Editing a nanobody against an Imm30 family immunity protein

The target was an Imm30 family immunity protein from Psychrobacillus: MNVRSELKKIYSNRLLQSPTEVSEFEKALDNLINLGKTSIITELCMVFDDDTERYEVMFGLVHGIEHLYKESIEEGVYLIALAVPSIIDRAREWMEVLHFRILNHEQVRSIYANELTK

The starting nanobody, numbered sequentially rather than by an antibody scheme: QVQLQESGGGTVQPGGSLKLSCSAAPENTFTIFAMGWFRQAPGQEREFVAGIGWSGGNTYYADSVKGRFTISRDNAMNAVYLQMNSVKAEDTAVYYCAALAIDRGSGNVYLSFYWGQGTQVTVSS

Backbone model:
């Protein structure tokens, strides 16, 4: 029930242009990550935006997604890859950050490459 | 499909330098998202070496090569390069060019990983 509301809230505040937006973003992020569901990772990726004014706050979303995929690495990295085509124009730099962090992770990179190799 | 062609492999002495090249030939419906290099030594899994984003040009390196290897690109030629300096015996491997690309042509947009055939680098004492 709260997941949809929290996803709308974190998305609406993604540009982080005021202390209020930062507070609402971080509160929604905490709620979503504490739910602990790998299945929401694609929807969390939709929140990224290269126009965000607070890079360090948005980096919390990267860490949250990485926390969530630890529970099911294969599913988590697939869900990340599914998001890329939808948001590439809005969030290219954030998708680069996330993907190269995956590729640089010894235990995750081969799983990711196998999921996406044709 | 994205076809990748590596070149520049060979034998080099420890402490020496070598430059690898890779050109990409994406089919019309494919857009390159990122390119990079992986390597695989005998008996080991393929490991990440270096990568570069295709729009902003941010570079990423494995810890084992930082300060020694440099990745660069030529977007007009759809090419990436790996300058390998101060090479060590542990750098001996088959080096693979890799691309992450988005296929926009089938009515669904998908992210896919493409590999080159590999080029051998041998650091011989």
């Amino acid at each position: 029930m709260n997941v949809r509301s929290e996803l709308k809230k974190i998305y609406s505040n993604r540009l982080l242009q005021s202390p209020t937006e930062v507070s609402e973003f971080e509160k929604a992020l905490d709620n979503l990550i504490n739910l602990g569901k790998t299945s929401i990772i694609t929807e969390l990726c939709m929140v990224f935006d290269d126009d965000t004014e607070r890079y360090e706050v948005m980096f919390g979303l990267v860490h949250g997604i990485e926390h969530l995929y630890k529970e099911s690495i294969e599913e988590g990295v697939y869900l990340i890859a599914l998001a890329v085509p939808s948001i590439i124009d809005r969030a290219r730099e954030w998708m680069e950050v996330l993907h190269f962090r995956i590729l640089n992770h010894e235990q995750v990179r081969s799983i990711y490459a196998n999921e996406l190799t044709k | 499909q994205v076809q990748l062609q590596e070149s520049g492999g060979g034998t080099v002495q420890p402490g020496g330098s070598l430059k690898l090249s890779c050109s990409a030939a994406p089919e019309n419906t494919f857009t390159i998202f990122a390119m990079g290099w992986f390597r695989q030594a005998p008996g080991q899994e393929r490991e990440f070496v270096a990568g570069i984003g295709w729009s902003g040009g941010n570079t990423y390196y494995a810890d084992s090569v930082k300060g020694r290897f440099t990745i660069s690109r030529d977007n007009a030629m759809n090419a990436v390069y790996l300058q390998m300096n101060s090479v060590k015996a542990e750098d001996t491997a088959v080096y693979y060019c890799a691309a992450l690309a988005i296929d926009r042509g089938s009515g669904n947009v998908y992210l896919s990983f493409y590999w080159g055939q590999g080029t051998q680098v041998t650091v011989s004492s």

All structures and outcomes here were computed, and none was measured.

Round 1 changed G to N at position 51, in CDR2, where the glycine only grazed target F100. The variant ranked far worse than the parent sequence, meaning the best design so far, and could not be placed reliably on the target. As this particular parent sat against the target, there may have been no easy way to accommodate a larger, polar side chain.

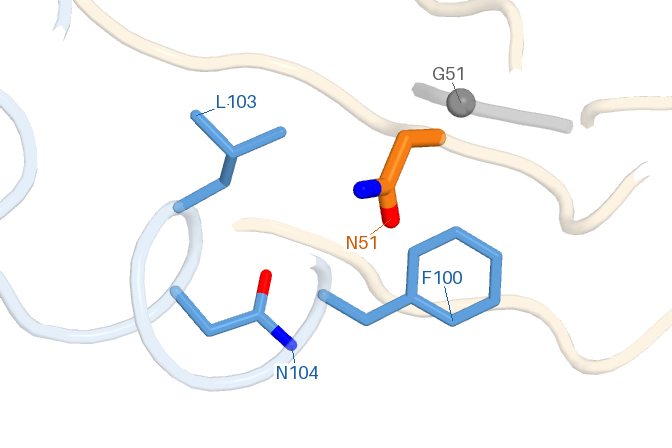
G to N at position 51 near target F100, L103 and N104, with the old residue gray, the new one orange and the target's residues blue. Dashes in these pictures mark polar contacts in a single prediction; some don't hold up in repeat predictions, and the text doesn't count them.

Round 2 tried Y to L at position 114, a CDR3 residue with no lasting target contact. It ranked about level with the parent sequence and was not kept. Leucine made no lasting contact either, which probably explained the tolerance. Elsewhere, binder I102 picked up target P85, while binder L111 lost target H99.

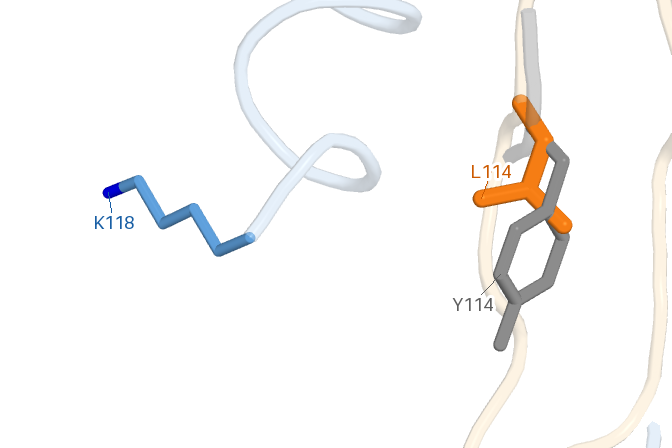
Y to L at position 114, shown with target K118.

Round 3 paired L to T at position 111 with F to Y at position 113, both in CDR3. The leucine had rested against target V84, H99 and L116, and the phenylalanine against target L103, A113 and L116. The pair underperformed badly in silico, yielding no dependable model of the complex. Each edit brought a hydroxyl to a largely hydrophobic surface, a plausible cost, though their effects could not be separated.

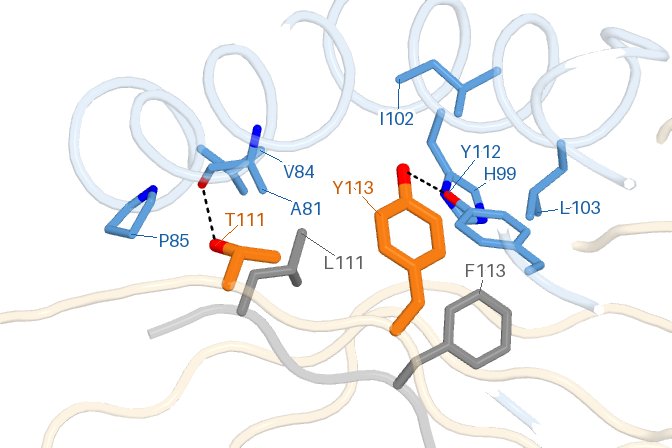
L to T at position 111 and F to Y at position 113, with target residues including V84, H99, L103 and Y112.

Round 4 made F to P at position 33, in CDR1, where the ring lay against target I88, R92, M95 and E96. This ranked far below the parent sequence, and the binding geometry became uncertain. Proline could hardly have covered the same stretch of helix, and its restricted backbone may also have distorted the loop.

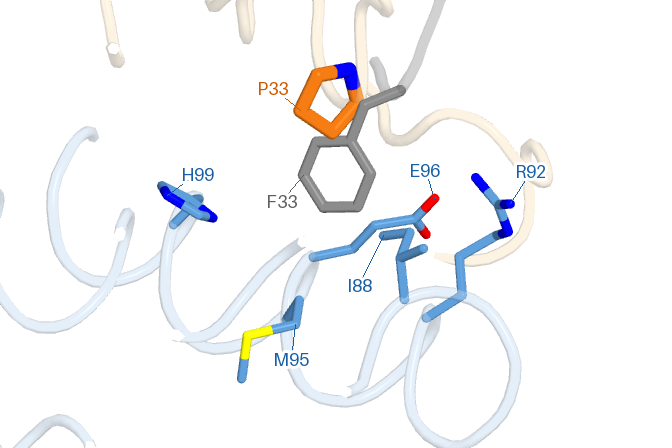
F to P at position 33, beside target I88, R92, M95, E96 and H99.

Round 5 combined F to E at position 33 with V to I at position 109. Binder F33 had the helix contacts just described, and V109, in CDR3, touched target P85. The parent sequence far outperformed this variant in silico, and no trustworthy contacts emerged. Swapping a ring for a carboxylate near target E96 could have both removed packing and added repulsion, but the isoleucine was never tested alone.

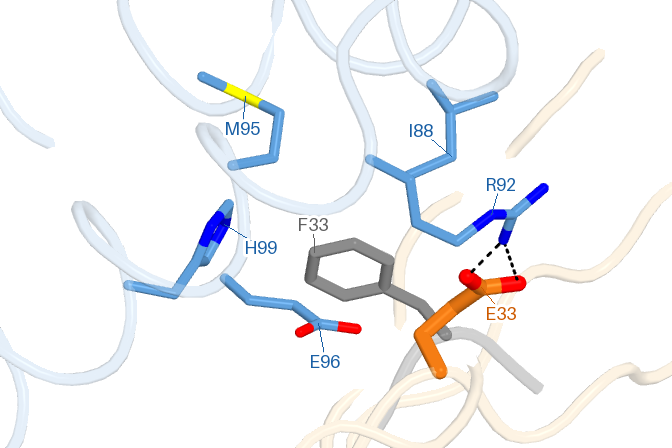
F to E at position 33, with target I88, R92, M95, E96 and H99.

Round 6 changed Y to N at position 60, where the CDR2 tyrosine leaned on target F100. The design ranked much worse, with no convincing placement on the target. Asparagine kept the ability to hydrogen bond, but probably lacked the reach and flat surface needed to meet that ring.

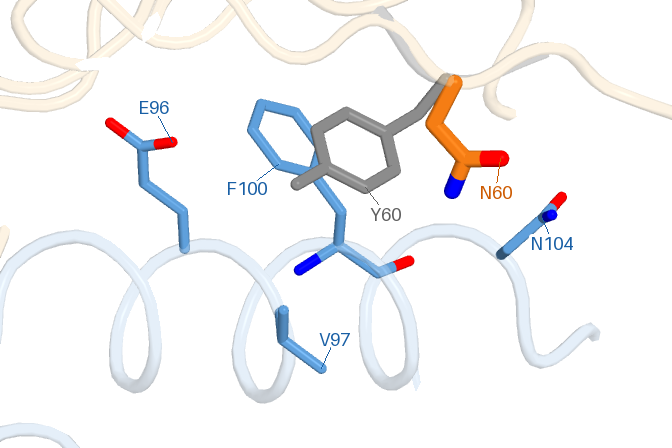
Y to N at position 60, overlaid on the parent's pose, with target E96, V97, F100 and N104.

Round 7 tested L to S at position 111, replacing the side chain that met target V84, H99 and L116. It underperformed by a wide margin in silico and gave no reliable complex. A small polar residue likely left this hydrophobic patch uncovered, a reading consistent with the threonine variant in round 3.

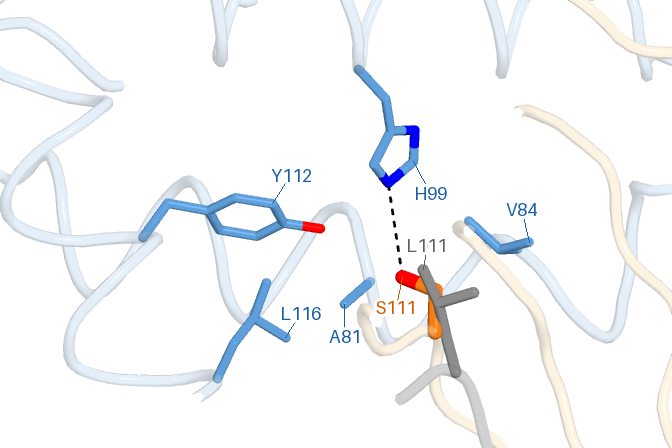
L to S at position 111, among target A81, V84, H99, Y112 and L116.

Round 8 brought G to R at position 53 and L to K at position 111. The CDR2 glycine had brushed target E96 and F100, while the leucine sat on target V84, H99 and L116. Together they ranked far worse than the parent sequence, leaving the interface unresolved. Arginine might have been too bulky despite the nearby glutamate, and lysine put a charge at a mostly nonpolar site. Either could have been responsible.

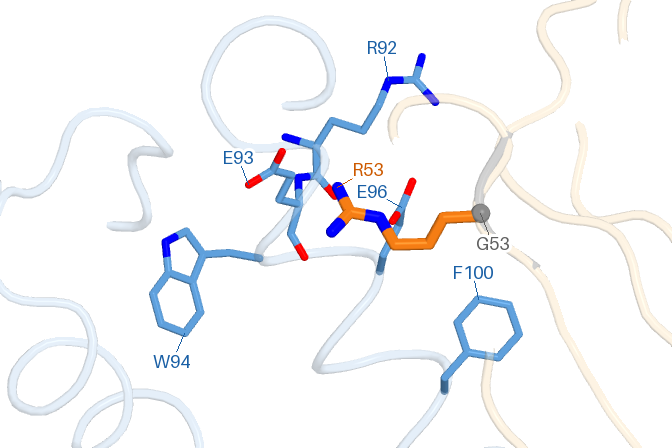
G to R at position 53, overlaid on the parent's pose, with target R92, E93, W94, E96 and F100.

Round 9 tried F to L at position 33, again replacing the ring on target I88, R92, M95 and E96. The result was a far worse ranking and no credible pose. Taken with the proline and glutamate variants, this suggested that hydrophobicity alone was insufficient, and that the site favored the size and flat shape of phenylalanine.

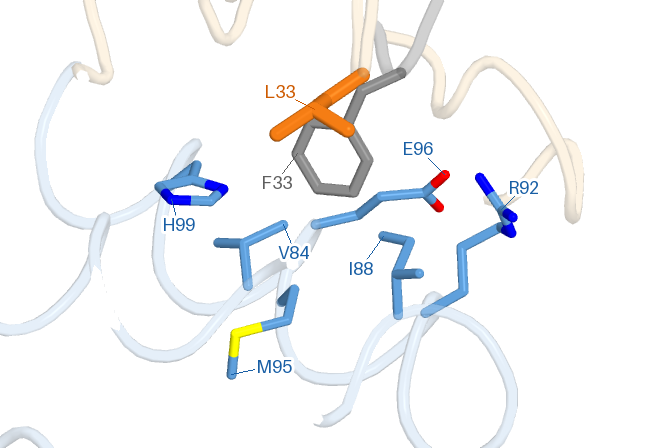
F to L at position 33, with target V84, I88, R92, M95, E96 and H99.

Round 10 changed F to N at position 113, whose ring contacted target L103, A113 and L116. In silico the variant heavily underperformed the parent sequence, and its position on the target was uncertain. A short amide was presumably a poor partner for those aliphatic side chains, which offered it no hydrogen bonds.

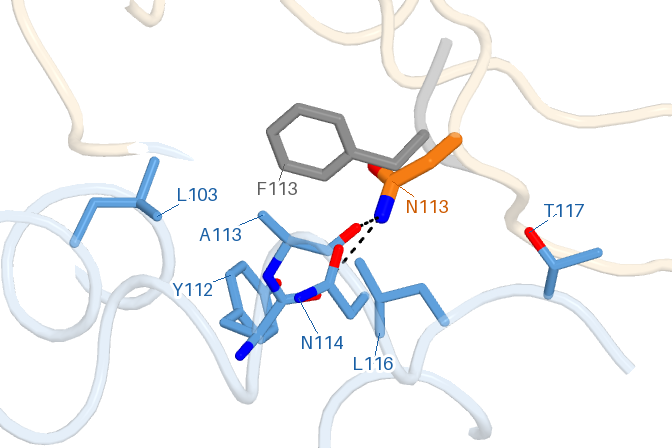
F to N at position 113, with target residues including L103, Y112, A113 and L116.

Round 11 made I to L at position 32, in CDR1, and G to S at position 56, in CDR2. The old residues had only marginal contact with target R92 and E96, respectively. This design ranked better and replaced the starting nanobody as the parent sequence. Binder S56 formed a hydrogen bond to target E96, binder L32 had no persistent contact, and binder I102 gained target P85. Offering a hydroxyl to the carboxylate seemed a reasonable source of the gain, but neither edit was isolated.

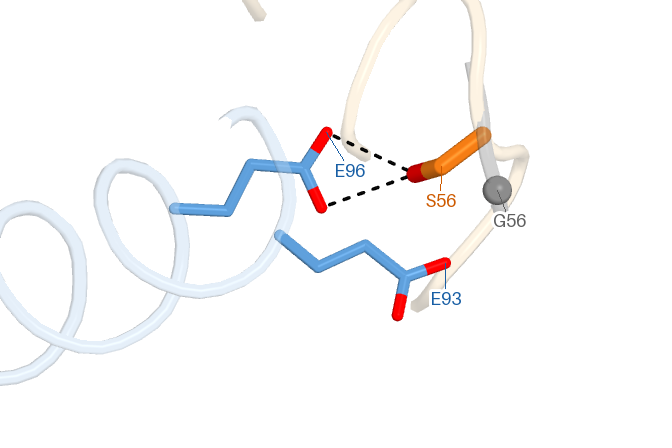
G to S at position 56, next to target E93 and E96.

Round 12 combined Y to G at position 60 with L to I at position 111. In the new parent, the tyrosine packed against target E96 and F100 and hydrogen bonded to that glutamate, while the leucine met target A81, V84 and L116. The combination ranked much worse and produced no dependable interface. Losing the ring may have been enough, given round 6, although isoleucine's branching near the backbone could also have fitted poorly.

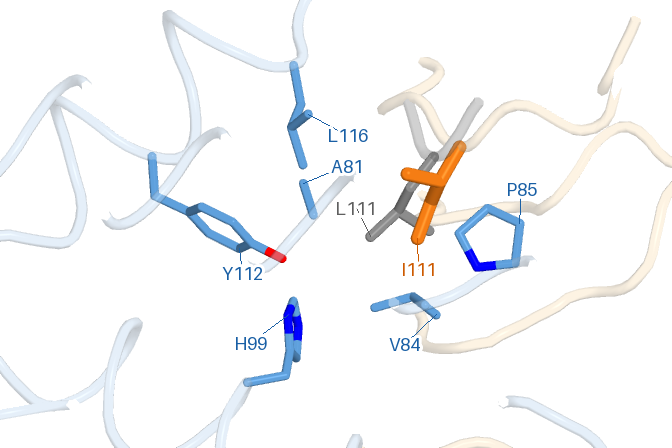
L to I at position 111, with target A81, V84, P85, H99, Y112 and L116.

Round 13 tested I to L at position 102, a CDR3 residue lying on target P85 and I88. The ranking was essentially unchanged, so the parent sequence stayed. Leucine retained target I88 but not P85, and binder F33 regained contact with target R92. In this background, either aliphatic shape apparently served.

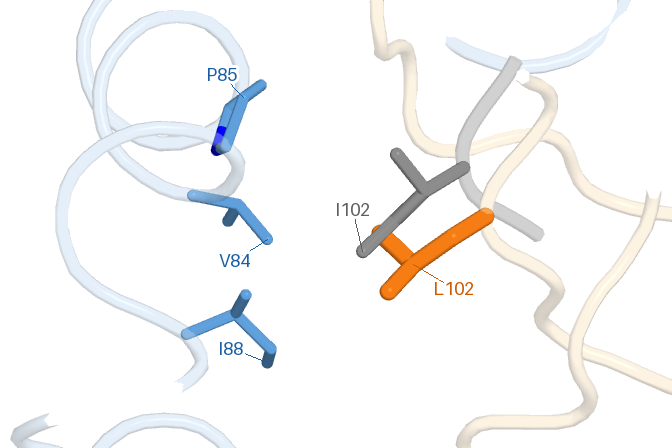
I to L at position 102, beside target V84, P85 and I88.

Round 14 changed Y to P at position 110, in CDR3, where the tyrosine scarcely reached target P85. It outperformed the parent sequence in silico and was carried forward. Proline nestled against target Y78, A81 and L82, and binder L111 formed a main-chain hydrogen bond with the backbone of target A81. Binder S112 gained target K118 and binder F113 gained target Y112, while binder V109 left target P85. Proline likely supplied a compact nonpolar surface and held the loop in a shape that suited its neighbors.

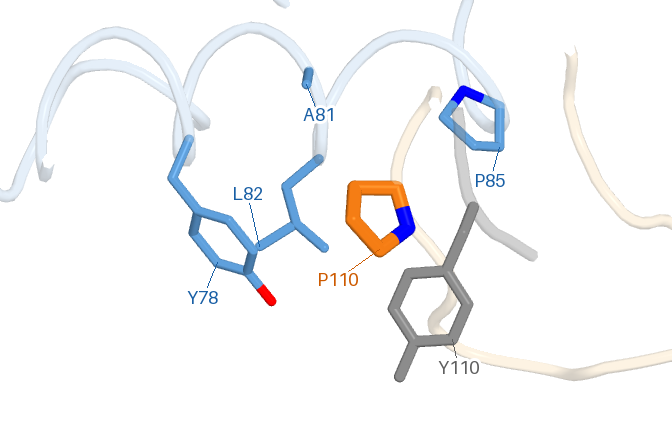
Y to P at position 110, with target Y78, A81, L82 and P85.

Round 15 paired G to N at position 51 with N to R at position 58, both in CDR2. The glycine still just skimmed target F100, and binder N58 hydrogen bonded to target E96. The pair ranked better, and both edits entered the parent sequence. Binder N51 hydrogen bonded to target H99 and packed against target F100 and L103, whereas binder R58 only brushed target E96 and F100. Binder Y60 gained target N104, and binder L100 gained target H99 and Y112. Meanwhile, binder A34 lost target F100 and binder L111 lost target H99.

The same asparagine had ranked far worse in round 1. The intervening edits, the accompanying arginine, or both may have shifted the interface enough to give its amide room and a partner. Neither edit could take sole credit.

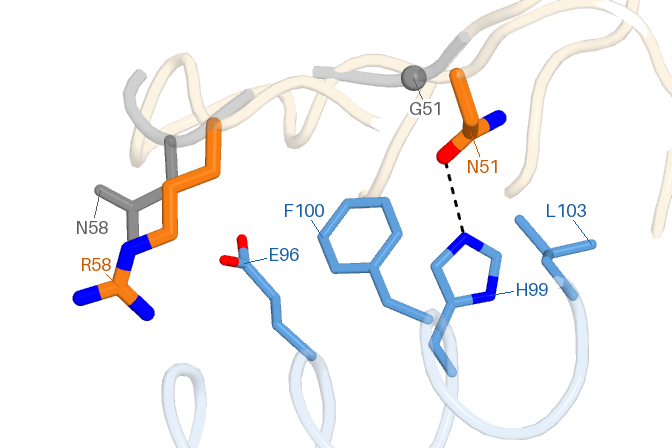
G to N at position 51 and N to R at position 58, with target E96, H99, F100 and L103.

Round 16 tried T to D at position 31, a CDR1 residue in glancing contact with target R92. It ranked far worse than the parent sequence, and no reliable arrangement was found. An aspartate near an arginine might have been expected to help, and the contacts did not explain the drop.

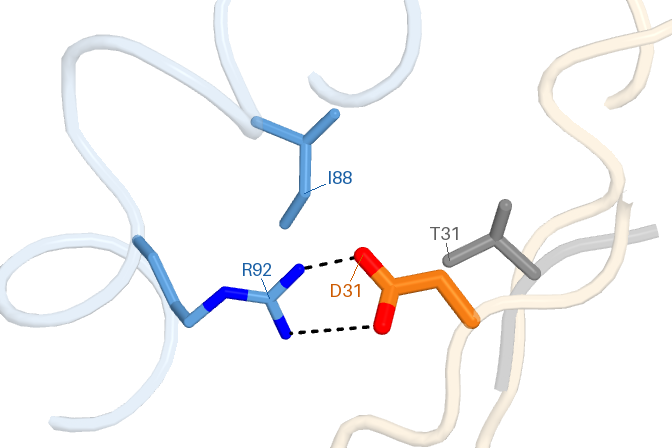
T to D at position 31, near target I88 and R92.

Round 17 made L to E at position 100 and I to L at position 102, both in CDR3. The original leucine lay against target H99 and Y112, and the isoleucine against target V84, P85 and I88. The variant underperformed sharply in silico, without a well-defined complex. Forcing a charge against the target's rings was the likelier problem, since the edit at position 102 had been neutral in round 13, though on an earlier parent.

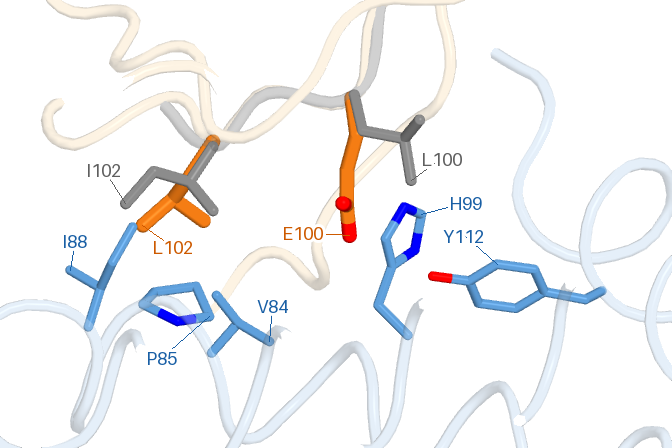
L to E at position 100 and I to L at position 102, overlaid on the parent's pose, with target V84, P85, I88, H99 and Y112.

Round 18 changed R to S at position 104. This CDR3 arginine formed a salt bridge with target D89 but also sat near the positive charge of target R92. The serine variant ranked far worse and could not be positioned with confidence. The salt bridge, which a short neutral side chain could not replace, probably outweighed any repulsion.

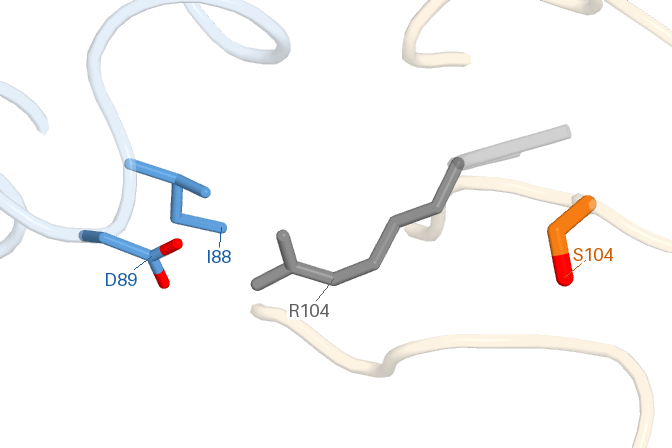
R to S at position 104, overlaid on the parent's pose, with target I88 and D89.

The best design overall came from round 15: QVQLQESGGGTVQPGGSLKLSCSAAPENTFTLFAMGWFRQAPGQEREFVANIGWSSGRTYYADSVKGRFTISRDNAMNAVYLQMNSVKAEDTAVYYCAALAIDRGSGNVPLSFYWGQGTQVTVSS

It carried I to L at position 32, G to N at position 51, G to S at position 56, N to R at position 58 and Y to P at position 110. It ranked far better than the start, and its interface was predicted with confidence.

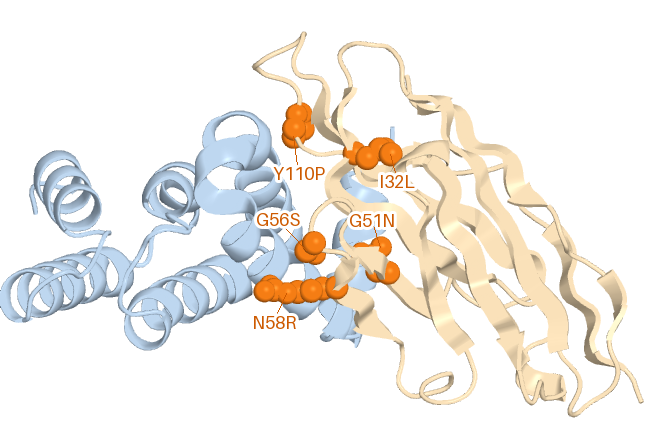
The whole final complex, with the target pale blue, the binder pale orange and the side chains that differ from the start as orange spheres.

Against this target, the predictions favored well-fitted aromatic and aliphatic side chains along the helices. In the final model, that meant binder F33 on target M95, E96 and H99, binder Y60 on target F100, L103 and N104, and binder F113 on target Y112, A113 and L116. CDR3 added P110 against target Y78, A81 and L82, L111 against target A81 and V84, L100 against target H99 and Y112, and an aliphatic residue at position 102 by target I88.

Around that packing, the predictions favored polar groups with a definite partner: binder R104 with target D89, binder S56 with target E96 and, in the later background only, binder N51 with target H99. Backbone hydrogen bonds also joined binder L111 to target A81, and binder F113 to target L116 and K118. The predictions disfavored removing the rings at binder positions 33, 60 and 113, making position 111 polar, placing aspartate at 31, giving up the arginine at 104 and, less certainly, introducing charge at 53 or 100. Most retained edits fell where the old residue had hardly touched the target, so the predictions favored preserving the hydrophobic core and adding contacts beside it, with each edit judged in its own sequence background.